# A minibinder against a DUF6888 protein

The target is a DUF6888 domain-containing protein from Nostocaceae.

Target sequence: MMYFIPVHTALVFMYPHPNIPTQEQALKFFLVCVDLSNLLLTIELVRLDARTNQIYILASKDIEILIYPNGYVRIL

Starting binder sequence: MTEYQKDIAKLSSRGRRVYLEIRAILSNLKSFDSAVAKERYKIFLKENNEIVKSGSEKKLEELLEKAKKVAEEELQ

Predicted complex (target, then binder):
Amino acid sequence: MMYFIPVHTALVFMYPHPNIPTQEQALKFFLVCVDLSNLLLTIELVRLDARTNQIYILASKDIEILIYPNGYVRIL
Amino acid sequence: MTEYQKDIAKLSSRGRRVYLEIRAILSNLKSFDSAVAKERYKIFLKENNEIVKSGSEKKLEELLEKAKKVAEEELQ
Repeated sequence: MMYFIPVHTALVFMYPHPNIPTQEQALKFFLVCVDLSNLLLTIELVRLDARTNQIYILASKDIEILIYPNGYVRIL
Repeated sequence: MTEYQKDIAKLSSRGRRVYLEIRAILSNLKSFDSAVAKERYKIFLKENNEIVKSGSEKKLEELLEKAKKVAEEELQ
């Protein structure tokens, strides 16, 4: 007995959805987390801003980091 | 924990922020796929590692200002 999932359903989800980071953002987020871990800094908040599609990270209560959709990293 | 991680962990809160800002600039330089950016990345990475090993937060702040100027030039 064999069960198939329709391919057309999978194709509908190929486009980026709101609240999904780009591949560049996901890579940079991992690398930033490695840097924070090496510094023994805590991550207190992580969110993806639905309006700007930027990743926001609050570390050690006062370090704010933005990761843009193209993977550019900015320390505020 | 490596010896490098131990050296990073000895930095003050200000020094860790400065280091993180340098790491962000390095990460952005690596994303610029040009020979000039790759060579500058290698130079800054080497300087950063030597300064962290020395424990001089003053030199680390000086490196950050140098790195900011380089990053501004790459963005035009």

Every structure and every effect on binding described here is computed, not measured.

## Helix 2 and the target's hydrophobic surface

The first design makes A24->G in binder helix 2, where the alanine rests against target V73 and I75. Given this mutation, the model expects weaker binding than for the starting sequence, which remains the template, the best design so far. Glycine only grazes V73. Removing the methyl group probably leaves a gap and may loosen the helix.

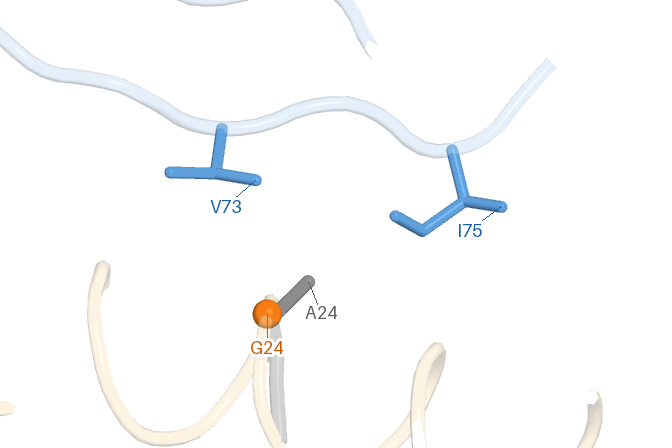
A24->G beside target V73 and I75, with the old side chain in gray, the new in orange and target residues in blue. These views use one predicted model apiece and draw its polar contacts as dashes; a bond that most other predictions lack is treated as absent in the text.

A9->G + R23->F changes a helix 1 alanine that touches target L40 and a helix 2 arginine that forms a salt bridge with target D35. The pair is predicted to be roughly neutral and is not kept. G9 loses its contact, and hydrogen bonds to target K28 disappear, but F23 lies against target L31, V32, D35 and V73. Its nonpolar packing may offset the lost salt bridge, though the two mutations cannot be judged separately.

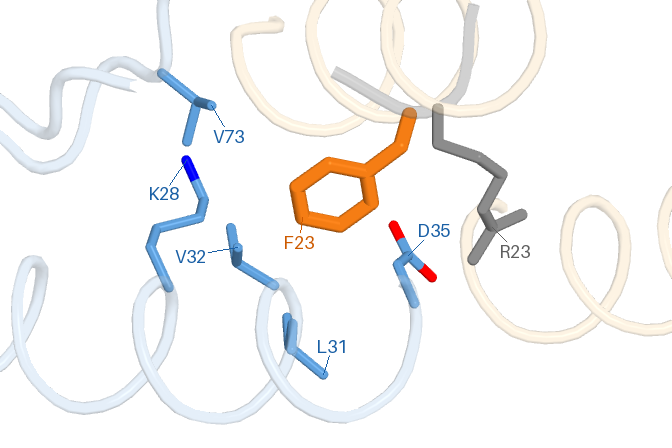
R23->F with target K28, L31, V32, D35 and V73.

L20->E replaces a helix 2 leucine seated among target L36, L39 and I75. The binder carrying it is predicted to fall far short of the template. No reliable bound arrangement emerges, plausibly because burying a carboxylate among hydrocarbon side chains strips away its water without supplying a polar partner.

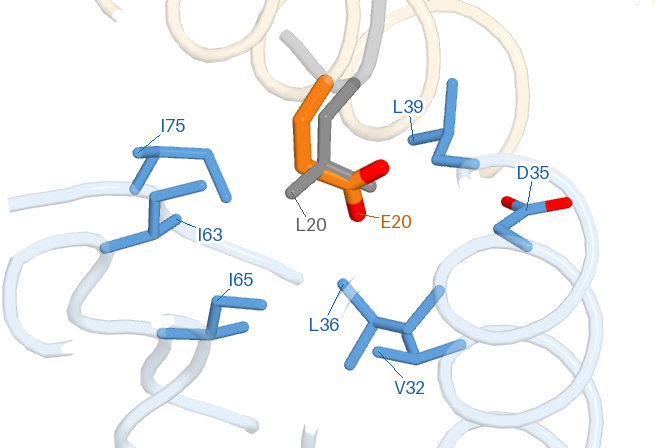
L20->E with target residues including L36, L39 and I75.

R23->Y returns to the arginine paired with target D35. With tyrosine here, the expected binding is diminished. The ring touches only D35, and the hydrogen bonds to target K28 are again lost. Tyrosine seems to give up the salt bridge without finding the wider packing of phenylalanine.

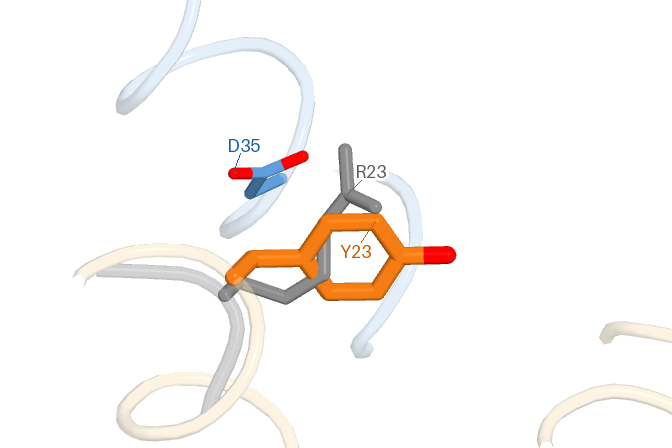
R23->Y beside target D35.

N28->D alters a helix 2 asparagine that leans on target Y72 and hydrogen-bonds to the backbone of target V73. The prediction is a poorer binder. Aspartate keeps the Y72 contact but loses the hydrogen bond, probably because it lacks the amide NH2 that can donate to a backbone carbonyl.

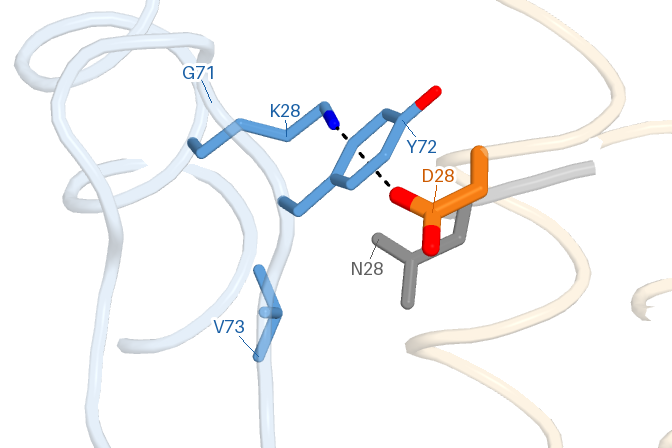
N28->D with target K28, G71, Y72 and V73.

## The target's L41 loop and nearby strands

S13->M + V36->E changes positions in binder helices 2 and 3, neither in steady contact with the target. This design outperforms the template in predicted binding and replaces it. M13 reaches target L41, while binder Y4 and Q5 gain contacts with target N38 and L40, respectively; binder S31 loses its hydrogen bond to target K28. Methionine plausibly extends the hydrophobic interface, but E36, although it makes no steady contact, may also contribute.

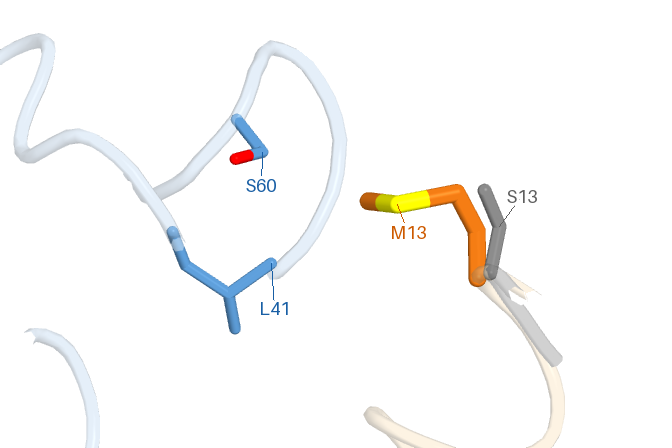
S13->M with target L41 and S60.

R17->Y + N28->F replaces two helix 2 residues. R17 touches target I75 and hydrogen-bonds to the backbone of target L76, while N28 engages target Y72 and V73. Given both mutations, much weaker binding is expected. Y17 preserves the arginine's contacts and adds target I63, whereas F28 finds no lasting partner. This points toward position 28, although neither mutation is tested alone.

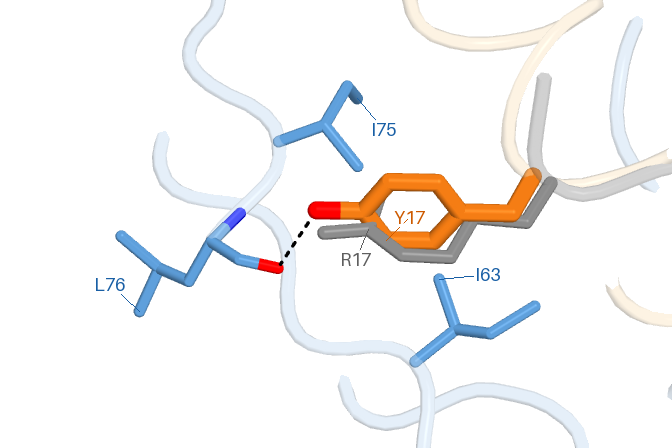
R17->Y with target I63, I75 and L76.

R16->W exchanges a helix 2 arginine that lies on target L39 and hydrogen-bonds to its backbone. The computed result is a far worse binder. Tryptophan touches target L39, L41 and K61, but the hydrogen bond is gone and binder M13 loses L41. The bulky indole may crowd out its neighbour, so that additional contacts bring a poorer fit.

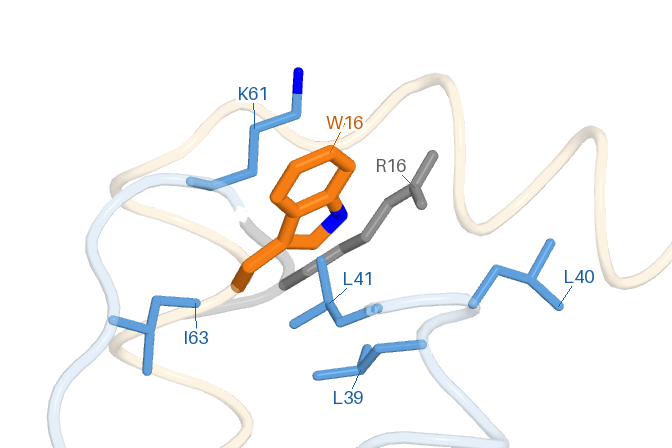
R16->W with target L39, L40, L41, K61 and I63.

## The scaffold and the central contact face

A67->V enlarges a helix 4 residue with no steady target contact. The resulting binder matches the template in modelled binding and is set aside. Valine also stays off the interface, and the fold presumably accommodates it.

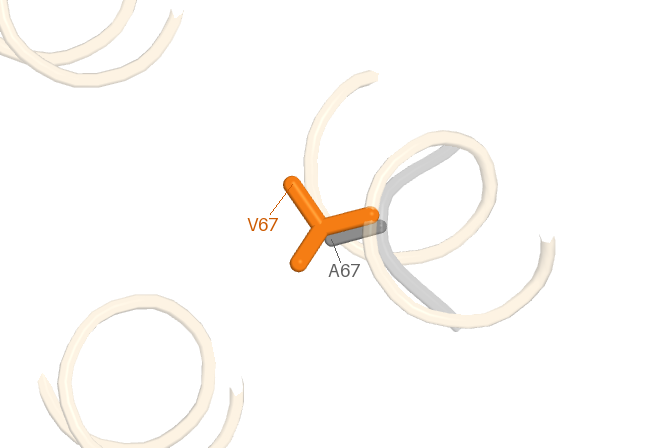
A67->V, with no target residue near enough to draw.

L20->M revisits the leucine that, in this template, touches target L36, L39, I65 and I75. The model expects essentially unaltered binding, and leucine stays. Methionine retains L36, L39 and I75 and trades I65 for target D35. Set beside the glutamate result, this suggests that hydrophobic character matters more here than exact shape.

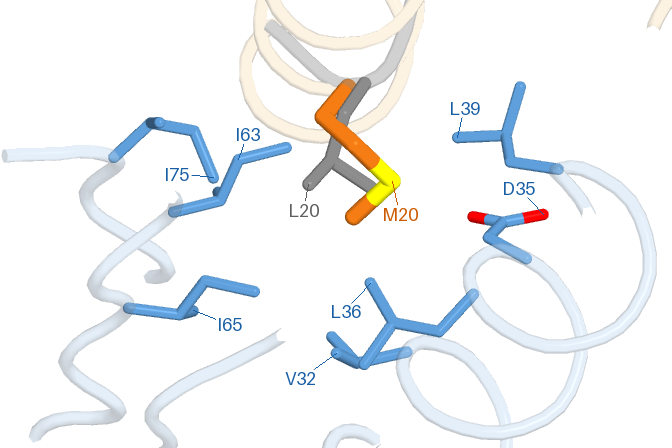
L20->M with target residues including D35, L36, L39, I65 and I75.

Q5->K + R17->K places lysines where helix 1 meets target L40 and where helix 2 meets target I75 and the L76 backbone. The change is predicted to be neutral and is not carried forward. Each lysine reproduces its predecessor's contacts, probably because it too has a flexible stem and a polar tip.

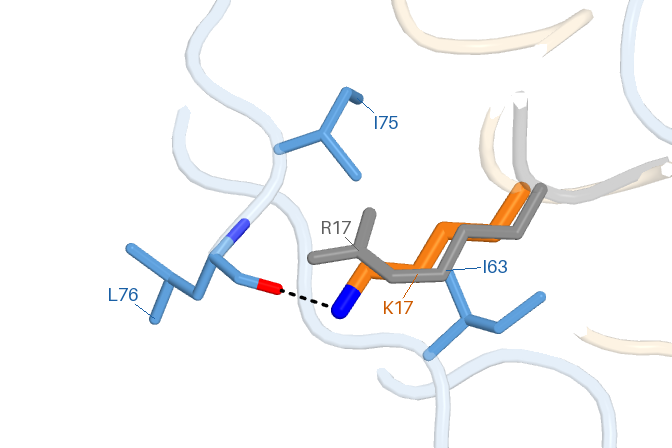
R17->K with target I63, I75 and L76.

Y19->V shrinks a helix 2 side chain resting on target L39. This binder is predicted to surpass the template by a wide margin and takes its place. Valine still touches L39, binder Q5 settles against target N38, and binder R16 gains target L41 while losing its hydrogen bond to the L39 backbone. The smaller residue may let the helices seat more comfortably, though the contacts do not explain the size of the gain. Loss of that same hydrogen bond now looks insufficient to explain R16->W.

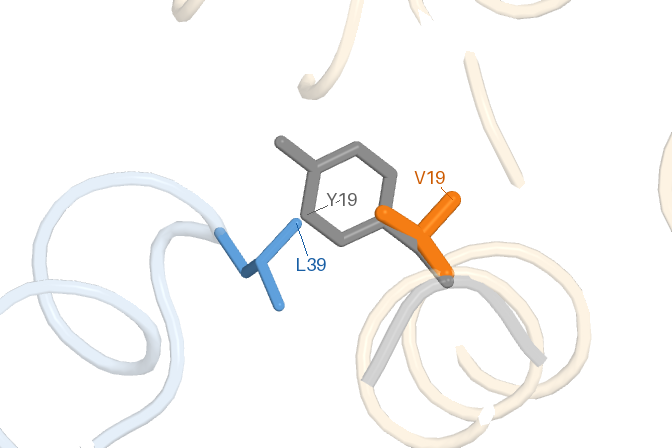
Y19->V beside target L39.

## The binder's ends and the interface rim

E3->Q removes a charge from helix 1 at a position with no regular target partner. Given this mutation, binding is expected to stay about the same, and the template stands. Glutamine finds no partner either, which likely explains the indifference.

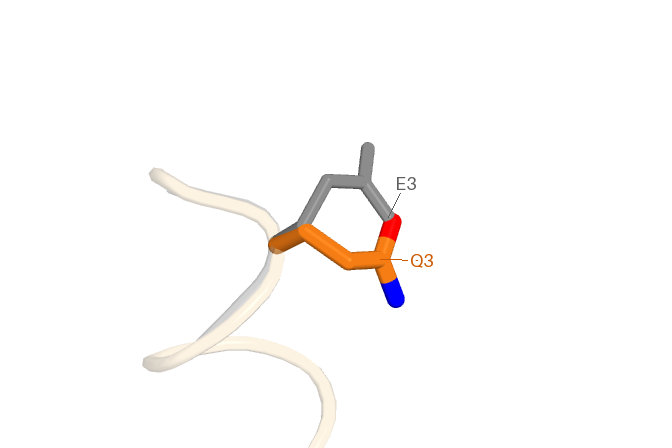
E3->Q, with no target residue close enough to show.

R17->V removes the side chain that hydrogen-bonds to the backbone of target L76. The calculation suggests a neutral change, which is not adopted. Valine touches target I63 instead, while binder R16 loses target L41 and binder S27 loses its bond to target K28. The new nonpolar contact may compensate, or the lost interactions may be worth little.

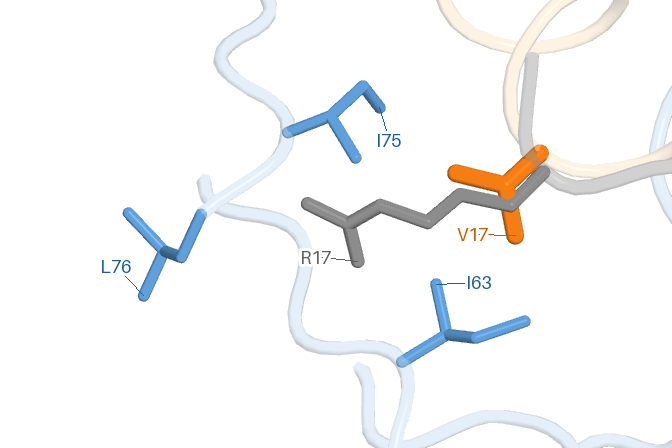
R17->V with target I63, I75 and L76.

E21->K reverses the charge of a helix 2 residue lying against target I75. The design runs level with the template in predicted binding and is not retained. Lysine keeps the contact, which probably depends on the methylene groups common to both side chains.

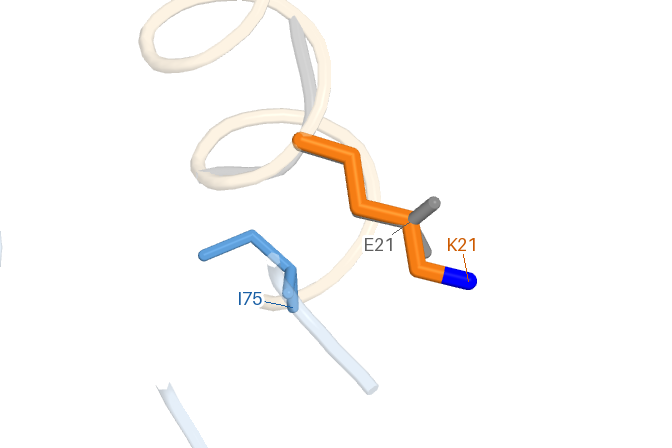
E21->K beside target I75.

R17->T puts a short polar residue in place of the arginine bonded to target L76. The model anticipates little difference in binding, so arginine remains. Threonine merely brushes target I63, and binder S27 again releases target K28. With so little gained in exchange, the L76 hydrogen bond appears dispensable.

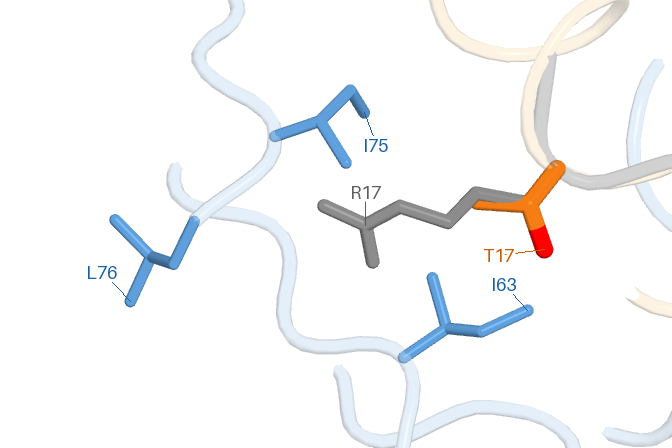
R17->T with target I63, I75 and L76.

E74->V replaces a helix 4 glutamate that has no steady contact with the target. The prediction is a better binder, and it becomes the template. Valine also stays off the target, but binder R17 gains target I63, binder S31 regains its hydrogen bond to target K28, and binder N28 loses some packing against target V73. An indirect effect through the fold is possible; the contacts give no clear cause.

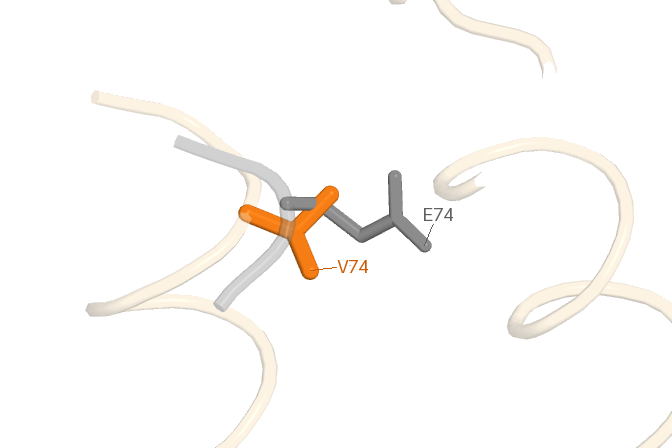
E74->V, with no target residue within drawing range.

S31->Y enlarges the helix 2 serine that hydrogen-bonds to target K28. The binder carrying it underperforms the template in modelled binding. Tyrosine makes no steady target contact, perhaps because its hydroxyl lies too far out to replace the serine's. Earlier templates manage without this bond, so the ring's bulk may also count.

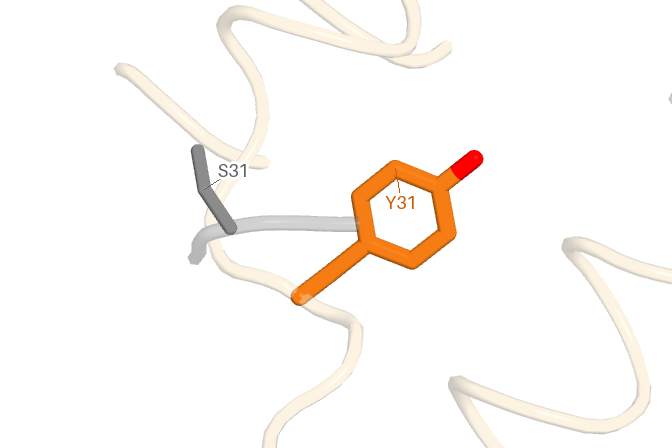
S31->Y, with the old binder overlaid on the new pose and no target residue near enough to draw.

## The whole interface

The best design overall carries S13->M + Y19->V + V36->E + E74->V and is predicted to bind far better than the start, with a confidently modelled interface.

Final binder sequence: MTEYQKDIAKLSMRGRRVVLEIRAILSNLKSFDSAEAKERYKIFLKENNEIVKSGSEKKLEELLEKAKKVAEEVLQ

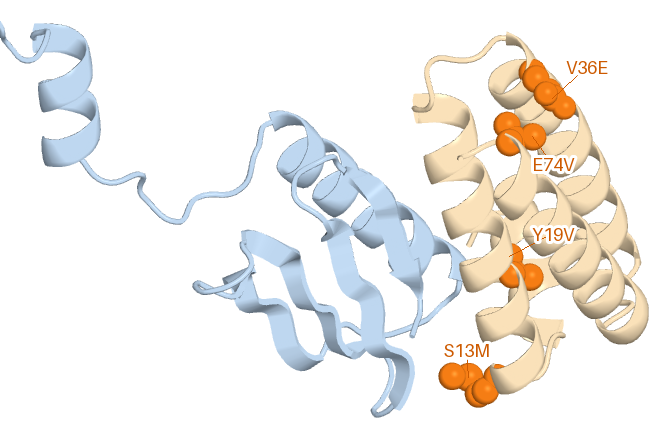
The final complex, with the target in pale blue, the binder in pale orange and side chains that differ from the start as orange spheres.

The predictions favor a helix that lays moderately sized nonpolar side chains along the target: leucine or methionine at binder position 20 against target L36, L39 and I75, alanine at 24 against target V73 and I75, and valine rather than tyrosine at 19. Methionine at 13, reaching target L41, is favored in combination with glutamate at 36, and valine at 74 seems to help indirectly.

Around this core, they favor asparagine at binder position 28 for the target V73 backbone, serine at 31 near target K28, and arginine at 23 for target D35, with phenylalanine a possible alternative. Binder positions 17 and 21 are more permissive. The changes to avoid are a negative charge at 20 or 28, glycine at 24, tryptophan at 16, tyrosine at 23 or 31, and the aromatic pair at 17 and 28.